A cysteine at the end of a helix marks this site on an ArsR family transcriptional regulator from Nocardia. It leads into a glutamate-rich loop, with hydrophobic helix residues on one side and a strand carrying a tryptophan on the other.

Target sequence: MPELSELLASLPRLKLVAFLEGCGEAEFGVIARLCELNKSTMSKAMTVLEDAGYVSVRKGYAGRRPKTWLALTDSGRRAYREHLAALTALTQSAQQNFAQMQPTPDGT

The starting design was an 89-residue minibinder: SVLEELEQIPQIGFNSKSQMLSFLRSLVRAGIITEKSYTVLRKALDKLWDMAVADGKAPPDASKSKLFRFEGKYPEKGDELLKEIMAEQ

Backbone model:
């Protein structure tokens, strides 16, 4: 059964993983800008995700400028997809409960 | 804006044109770009990728996928194409 990830319940971590799921890799500053994360928040999220084995970090260059490149690992991709499946199951359960509820006599 | 978004895309690597175009749709759904920006970006980036393939810089979609970034590999006539597409809007 798919389970919600406490690690991915963090909004900055979820944004970072969601962004990387859709591409092969991306530069740190680009992710921060497009996800609207400041550098401190971005660095903390990156460190947690790297320590969990969900994100790989590669140092490289764009011209002569040092750049940090992030990519989602296979483990991170699986964790993200399981987290999304758990969210979907949760919303489907809630929708079924609401569809089965009777309106209260006074409100409906 | 479209121009600001086009400054960021060269620093994102994609394994295929299809992945790049699907990525743009995900940015709309996440509220990162508007539907209006998506329409222009999709048209521009689709054509830019094809030009980069013609220049021998990006992989063809039908072949083995390899990571491609526009940064340092921008097609020679890409600026002219962008001007043409923006004028059509």
């Amino acid at each position: 059964m798919p389970e919600l990830s406490e690690l991915l319940a963090s909004l900055p971590r979820l944004k970072l993983v969601a962004f990387l799921e859709g591409c092969g890799e991306a530069e740190f500053g680009v992710i921060a800008r497009l996800c609207e994360l400041n550098k401190s928040t971005m660095s903390k999220a990156m460190t947690v995700l790297e320590d969990a084995g969900y994100v790989s970090v590669r140092k490289g260059y764009a011209g002569r400028r040092p750049k940090t490149w992030l990519a989602l690992t296979d483990s991170g991709r699986r964790a993200y997809r399981e987290h999304l499946a758990a969210l979907t199951a949760l919303t489907q359960s809630a929708q079924q409960n609401f569809a089965q509820m009777q309106p209260t006599p006074d409100g409906t | 804006s479209v121009l600001e978004e086009l400054e960021q895309i060269p620093q994102i690597g994609f394994n295929s044109k299809s992945q790049m175009l699907s990525f743009l749709r995900s940015l709309v759904r996440a509220g990162i770009i508007t539907e209006k920006s998506y329409t222009v970006l999709r048209k521009a980036l689709d054509k830019l990728w094809d030009m980069a393939v013609a220049d021998g810089k990006a992989p063809p979609d039908a072949s083995k996928s390899k990571l491609f970034r526009f940064e340092g590999k921008y097609p020679e006539k890409g600026d002219e194409l962008l001007k043409e597409i923006m004028a059509e809007q």

All structures and binding effects here were predicted by a model, and none is an experimental finding. Initially, the binder's Ile12, Phe14, Gln19 and Phe23 surrounded the target's Cys23, while the backbones of its Gln11 and Gly13 hydrogen-bonded to the adjoining target loop. Each trial mutated the binder and was compared with the parent, the best design up to that point.

## Trial 1: position 69

Isoleucine in place of Arg69, in a binder loop, caused a large predicted loss. The arginine had formed a salt bridge with the target's Glu25 and lain against its Trp69, despite the like charge of target Arg58 nearby. The mutant could not be placed confidently. A short, branched hydrocarbon offers neither the charge nor the reach of arginine, which probably explained the loss.

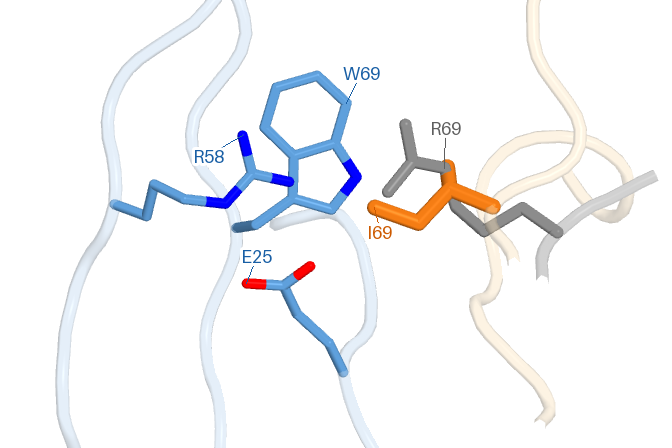
Isoleucine in place of Arg69 near target Glu25, Arg58 and Trp69, with the old side chain gray, the new one orange and the target's residues blue. Dashes in these pictures mark polar contacts in a single prediction; the discussion ignores those that don't recur across predictions.

## Trial 2: position 10

Glutamate in place of Pro10, in the binder's first helix, was predicted to improve binding. Neither residue touched the target consistently. Elsewhere, binder Gln8 lost its hydrogen bond to target Arg33, and binder Gln19 lost contact with target Gly22, so the contacts did not explain the gain. Removing a proline may have eased the local backbone geometry. This design became the parent.

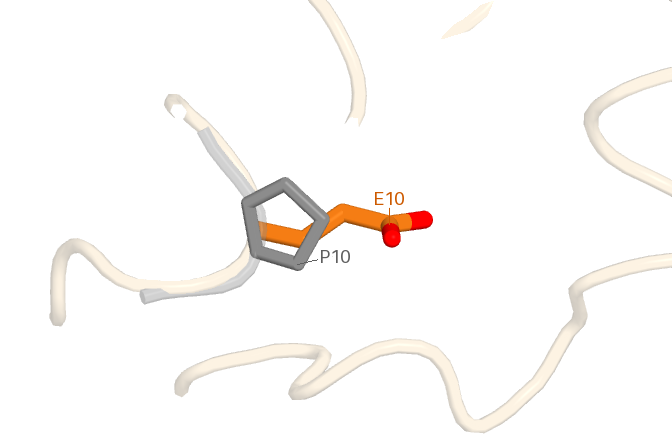
Glutamate in place of Pro10, with no target residue close enough to be drawn.

## Trial 3: positions 23 and 69

With asparagine in place of Phe23 and glutamate in place of Arg69, the design was far less likely to bind, by the model. Phe23, in the binder's second helix, had covered the target's Phe19, Gly22 and Cys23. Asparagine was small and polar for that patch, and glutamate would have confronted target Glu25 with a like charge. No reliable pose emerged, and either mutation could have been responsible.

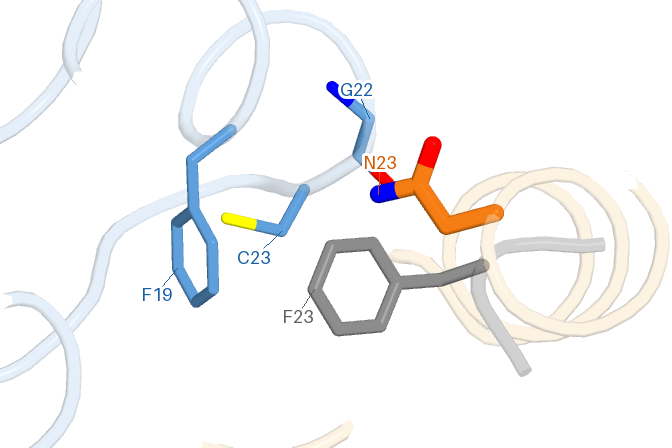
Asparagine in place of Phe23, laid onto the parent's pose beside target Phe19, Gly22 and Cys23.

## Trial 4: positions 32 and 71

Tyrosine in place of both Ile32 and Glu71 gave a much poorer predicted binder. Of these loop residues, Ile32 had rested on the target's Leu34, whereas Glu71 had only grazed its Trp69. Aromatic rings might have suited such neighbors, yet the model found no convincing complex. Added bulk was a possible cause, though the two effects could not be separated.

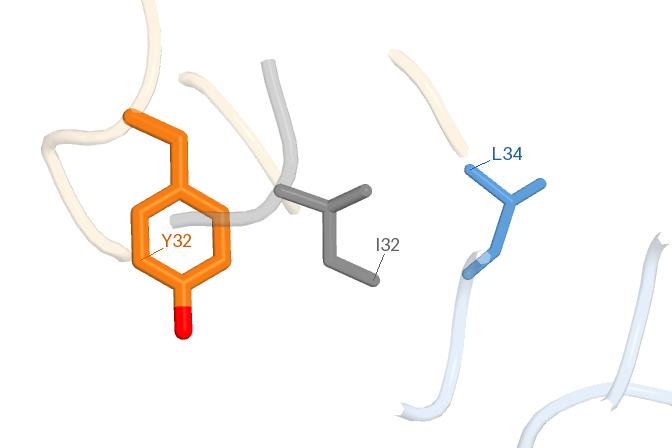
Tyrosine in place of Ile32, overlaid on the parent's pose near target Leu34.

## Trial 5: positions 11 and 67

Valine in place of Gln11, together with phenylalanine in place of Leu67, was predicted to impair binding severely. Gln11, in the first helix, had lain against target Val30 and shared a backbone hydrogen bond with target Glu27. Leu67, in a loop, had covered target Gly24 and Glu25. The mutant's placement was uncertain. Valine's branching close to the backbone or phenylalanine's larger ring may have disturbed the fit.

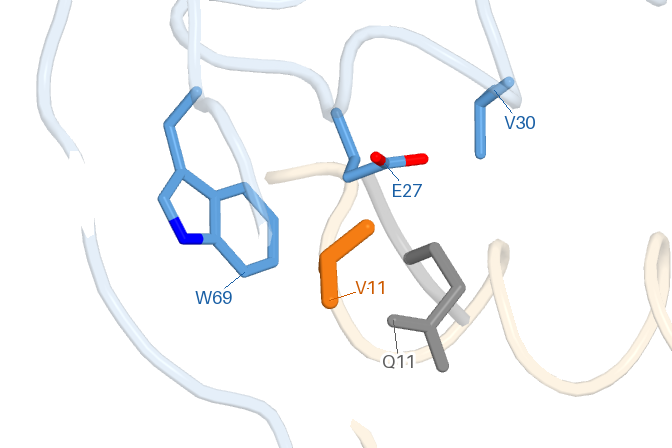
Valine in place of Gln11, with target Glu27, Val30 and Trp69.

## Trial 6: positions 11 and 32

Glutamate in place of Gln11 and lysine in place of Ile32 brought a predicted gain. Glutamate, nearly the same shape as glutamine, kept the backbone bond to target Glu27 and the contact with Val30. Lysine traded packing against target Leu34 for a hydrogen bond to its backbone and a salt bridge with target Glu36. Binder Gln19 regained target Gly22, while binder Ile12 lost target Phe19.

The lysine's long, positively charged side chain offered a plausible explanation, but neither mutation was tested alone. Both joined Glu10 in the new parent.

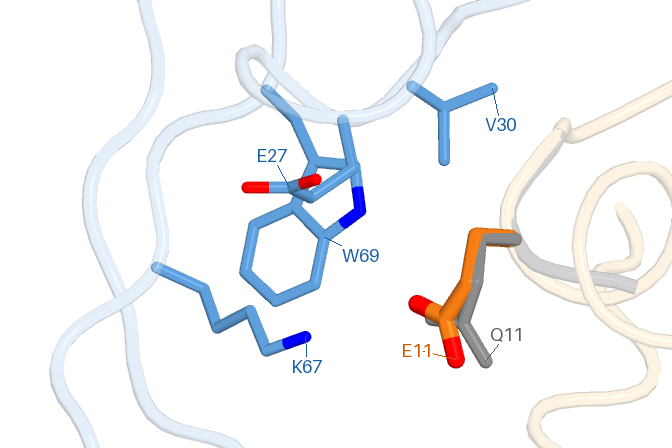
Glutamate in place of Gln11, with target Glu27, Val30, Lys67 and Trp69.

## Trial 7: position 13

Arginine in place of Gly13, in the loop after the first helix, scored far below the parent in predicted binding. The backbone bonds to target Gly24 and Glu25 survived, and the arginine added packing and a salt bridge with Glu25. However, it approached the positive target Arg58, and binder Arg69 lost its own bridge to Glu25. Binder Phe23 also left target Cys23, and binder Glu11 neared the like charge of target Glu27. A side chain here apparently disrupted more than it supplied.

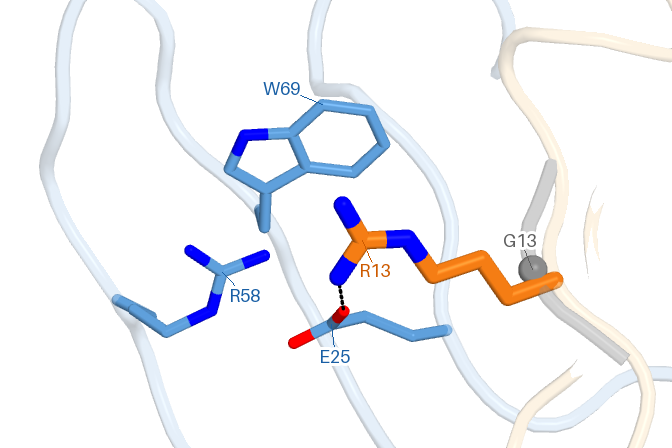
Arginine in place of Gly13, with target Glu25, Arg58 and Trp69.

## Trial 8: positions 11 and 67

A large predicted loss followed aspartate in place of Glu11 and tyrosine in place of Leu67. Both kept the old contacts. Aspartate added a salt bridge with target Lys67 but pressed against the negative Glu27, and tyrosine added a hydrogen bond to target Glu25. Meanwhile, binder Phe23 lost target Gly22 and Cys23, and binder Lys32 lost its bond to the backbone of target Leu34. The new polar contacts seemed to come at the expense of the wider fit.

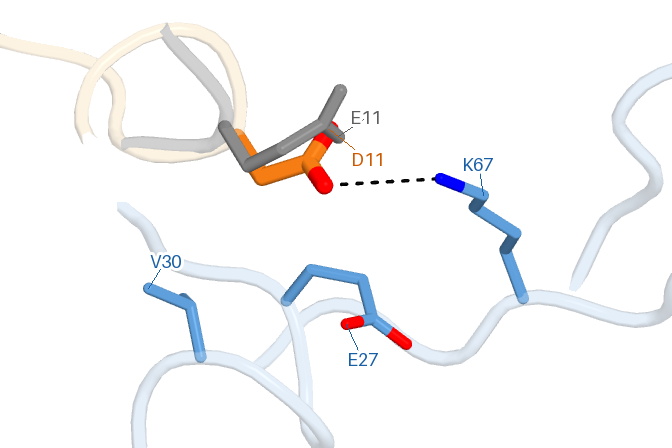
Aspartate in place of Glu11, with target Glu27, Val30 and Lys67.

## Trial 9: positions 13 and 26

Arginine in place of Gly13, now with alanine in place of Ser26, made binding much less likely, by the model. Position 26, in the second helix, had no stable target contact before or after. The arginine again bridged to target Glu25 near Arg58, and also lay against target Trp69. Binder Arg69 lost that tryptophan, and binder Leu67 lost target Gly24 and Glu25. As in trial 7, the new arginine appeared to displace its neighbors.

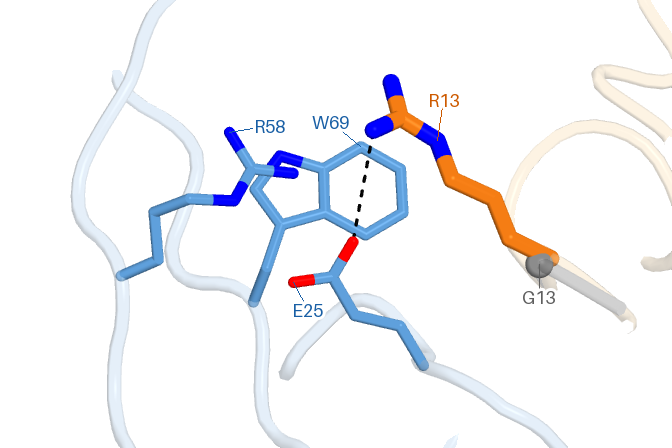
Arginine in place of Gly13 in the double mutant, with target Glu25, Arg58 and Trp69.

## Trial 10: position 19

Glutamate in place of Gln19, in the second helix, was predicted to impair binding greatly. Glutamine had touched both Gly22 and Cys23 of the target; glutamate kept only Cys23. Since the shapes are so similar, charge was the likely problem. The end of this target helix presents backbone carbonyls, which can accept hydrogen bonds from an amide but disfavor a carboxylate.

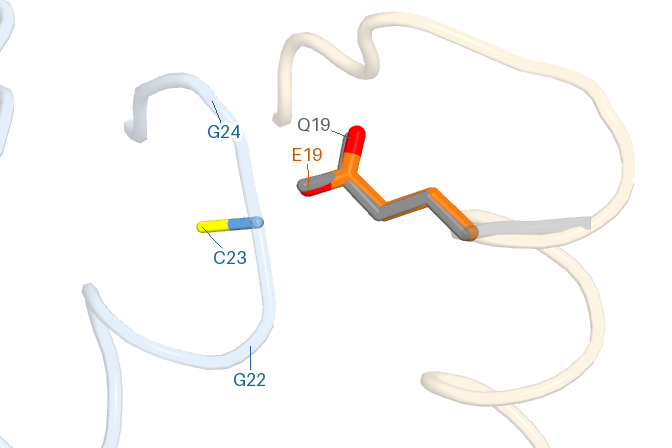
Glutamate in place of Gln19, with target Gly22, Cys23 and Gly24.

## Trial 11: position 23

Histidine in place of Phe23 produced a far poorer predicted binder. Its ring still met the target's Phe19 but no longer covered Gly22 or Cys23. This single mutation suggested that aromaticity was not enough, and that the patch favored phenylalanine's larger, nonpolar face.

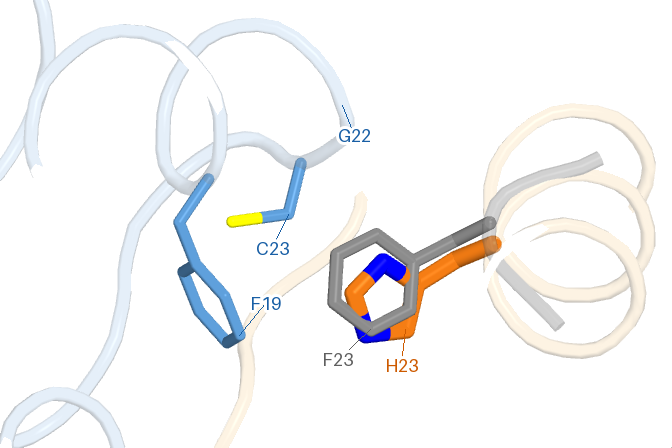
Histidine in place of Phe23, with target Phe19, Gly22 and Cys23.

## Trial 12: positions 11 and 15

The design with phenylalanine in place of Glu11 and leucine in place of Asn15 scored far below the parent in the predictions. Glu11 had met target Glu27 and Val30, while the loop residue Asn15 had only brushed target Gly24. No dependable pose was found. The ring may have crowded the backbone pairing, or the loop may have needed its asparagine.

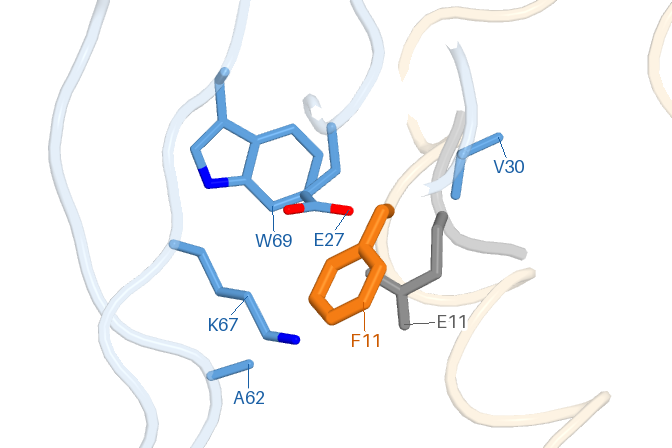
Phenylalanine in place of Glu11, with target Glu27, Val30, Ala62, Lys67 and Trp69.

## Trial 13: positions 14 and 15

Leucine in place of Phe14 and threonine in place of Asn15 led to a steep predicted loss. Phe14 had rested against the target's Cys23, and the mutant had no trustworthy placement. Leucine may have covered the cysteine less well. However, Asn15 had also been replaced in trial 12, so a role for it in shaping the loop remained possible.

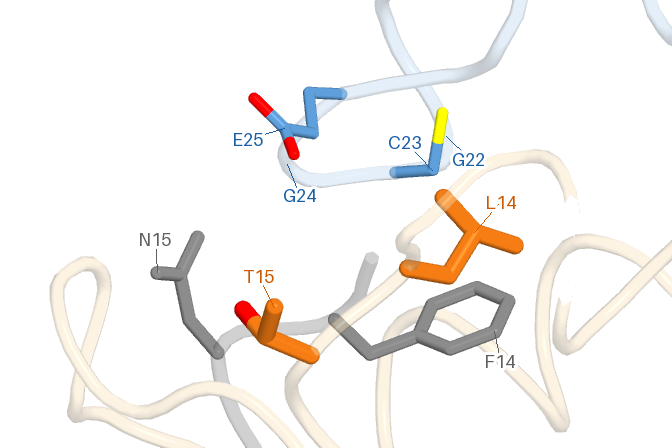
Leucine in place of Phe14 and threonine in place of Asn15, laid onto the parent's pose beside target Gly22, Cys23, Gly24 and Glu25.

## Trial 14: position 8

With tyrosine in place of Gln8, in the first helix, the design was less likely to bind, by the model. The parent's glutamine only skimmed target Val30, Arg33 and Leu34. Tyrosine packed against the last two and hydrogen-bonded to Arg33. These apparently favorable contacts left the loss unexplained.

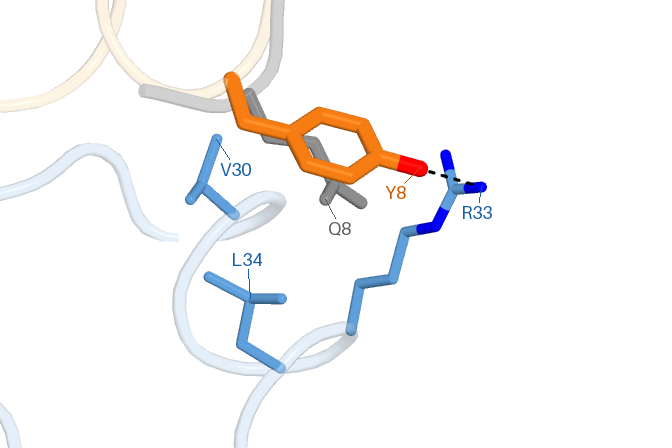
Tyrosine in place of Gln8, with target Val30, Arg33 and Leu34.

## Trial 15: positions 23 and 69

Isoleucine in place of Phe23 and lysine in place of Arg69 were together predicted to impair binding heavily. Hydrophobicity and positive charge were preserved, yet the model could not settle on a pose. Isoleucine lacked the broad ring that had covered target Phe19, Gly22 and Cys23, and lysine lacked the flat guanidinium group suited to target Glu25 and Trp69. Either difference could have mattered.

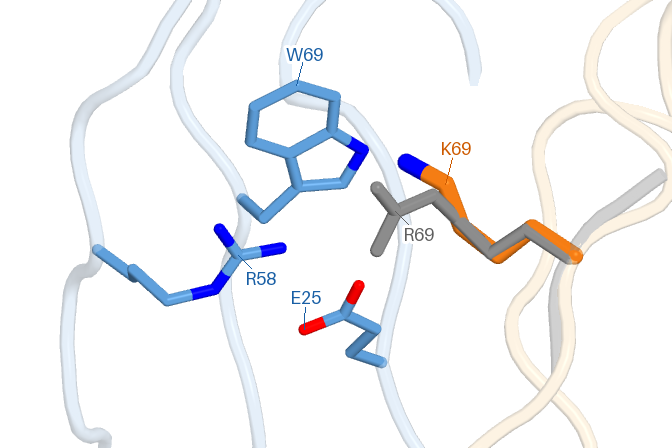
Lysine in place of Arg69, overlaid on the parent's pose near target Glu25, Arg58 and Trp69.

## Trial 16: position 13

Leucine in place of Gly13 resulted in a large predicted loss. Glycine's backbone had bonded to target Gly24 and Glu25, whereas the mutant could not be positioned with confidence. Because leucine is neutral, charge could not account for all the losses here. Limited space, or a loop conformation favoring glycine, fitted both leucine and arginine.

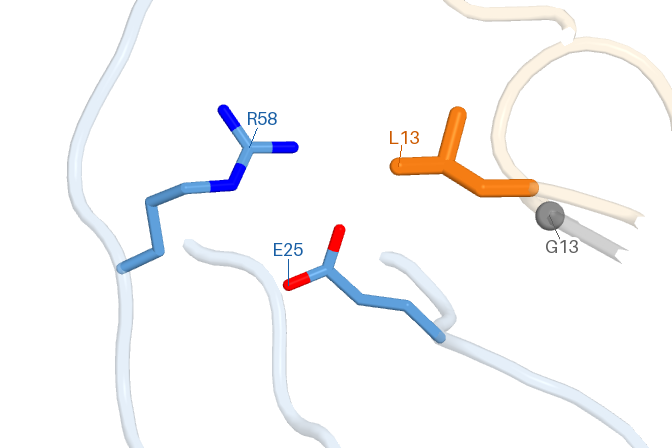
Leucine in place of Gly13, with target Glu25 and Arg58.

## Trial 17: position 3

Glutamate in place of Leu3 left predicted binding essentially unchanged. Neither side chain, early in the first helix, made lasting contact with the target, which probably explained the tolerance. The mutation was not carried forward.

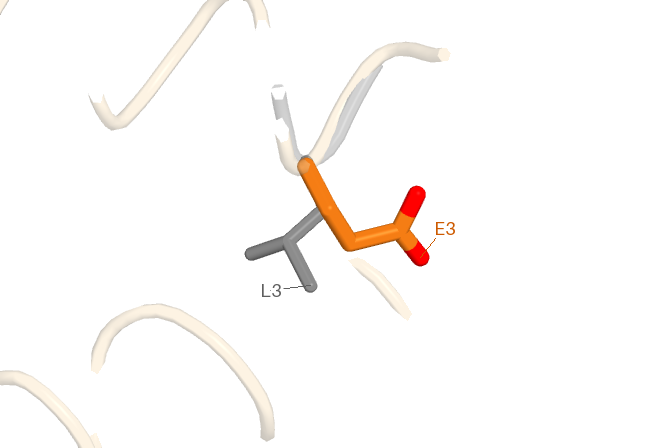
Glutamate in place of Leu3, with no target residue near enough to be shown.

## Trial 18: positions 19 and 32

Tyrosine in place of Gln19 and tryptophan in place of Lys32 yielded a much poorer predicted binder, with no credible pose. Tyrosine brought a bulky ring where glutamine had fitted against target Gly22 and Cys23. Tryptophan could not reproduce lysine's salt bridge with target Glu36. The share of each mutation was unknown.

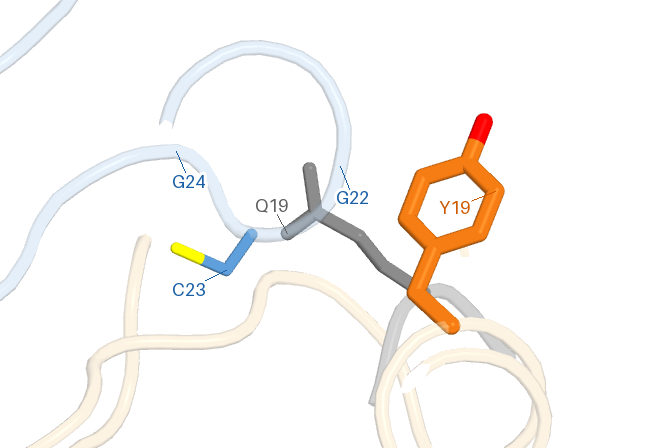
Tyrosine in place of Gln19, with target Gly22, Cys23 and Gly24.

## The resulting design

The best design was the parent established in trial 6, carrying glutamate in place of Pro10, glutamate in place of Gln11 and lysine in place of Ile32. It was a far better predicted binder than the starting design, with a confidently modelled interface.

Final sequence: SVLEELEQIEEIGFNSKSQMLSFLRSLVRAGKITEKSYTVLRKALDKLWDMAVADGKAPPDASKSKLFRFEGKYPEKGDELLKEIMAEQ

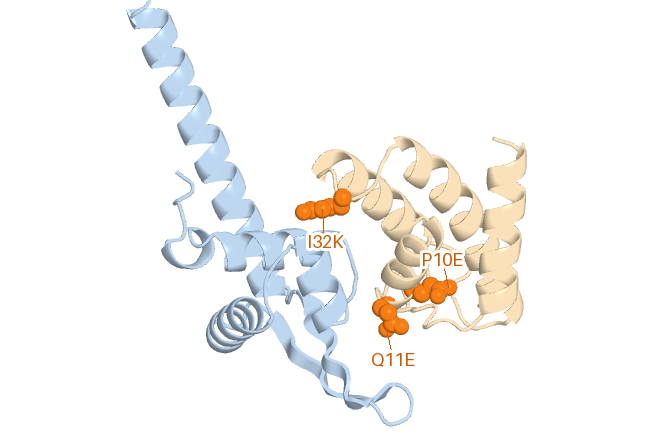
The whole final complex, with the target pale blue, the binder pale orange and the side chains that differ from the start as orange spheres.

## What this target wants

The predictions favored nonpolar cover around the target's Cys23, supplied by binder Ile12, Phe14 and Phe23, with a neutral glutamine at position 19. Along the target loop, they favored backbone pairing through glycine at 13 and a glutamate or glutamine at 11, with leucine at 67 resting on target Gly24 and Glu25. Two positive side chains flanked this core: arginine at 69 for target Glu25 and Trp69, and lysine at 32 for target Glu36. Away from the contacts, glutamate was preferred to proline at 10.

Single mutations argued against bulk at binder position 13, negative charge at 19, a smaller polar ring at 23, isoleucine at 69 and, less strongly, tyrosine at 8. Aromatic replacements at 11, 32 and 67 also fared poorly, though only in paired mutations. Overall, the predictions favored preserving the close fit around the target's cysteine and loop over adding contacts that unsettled it.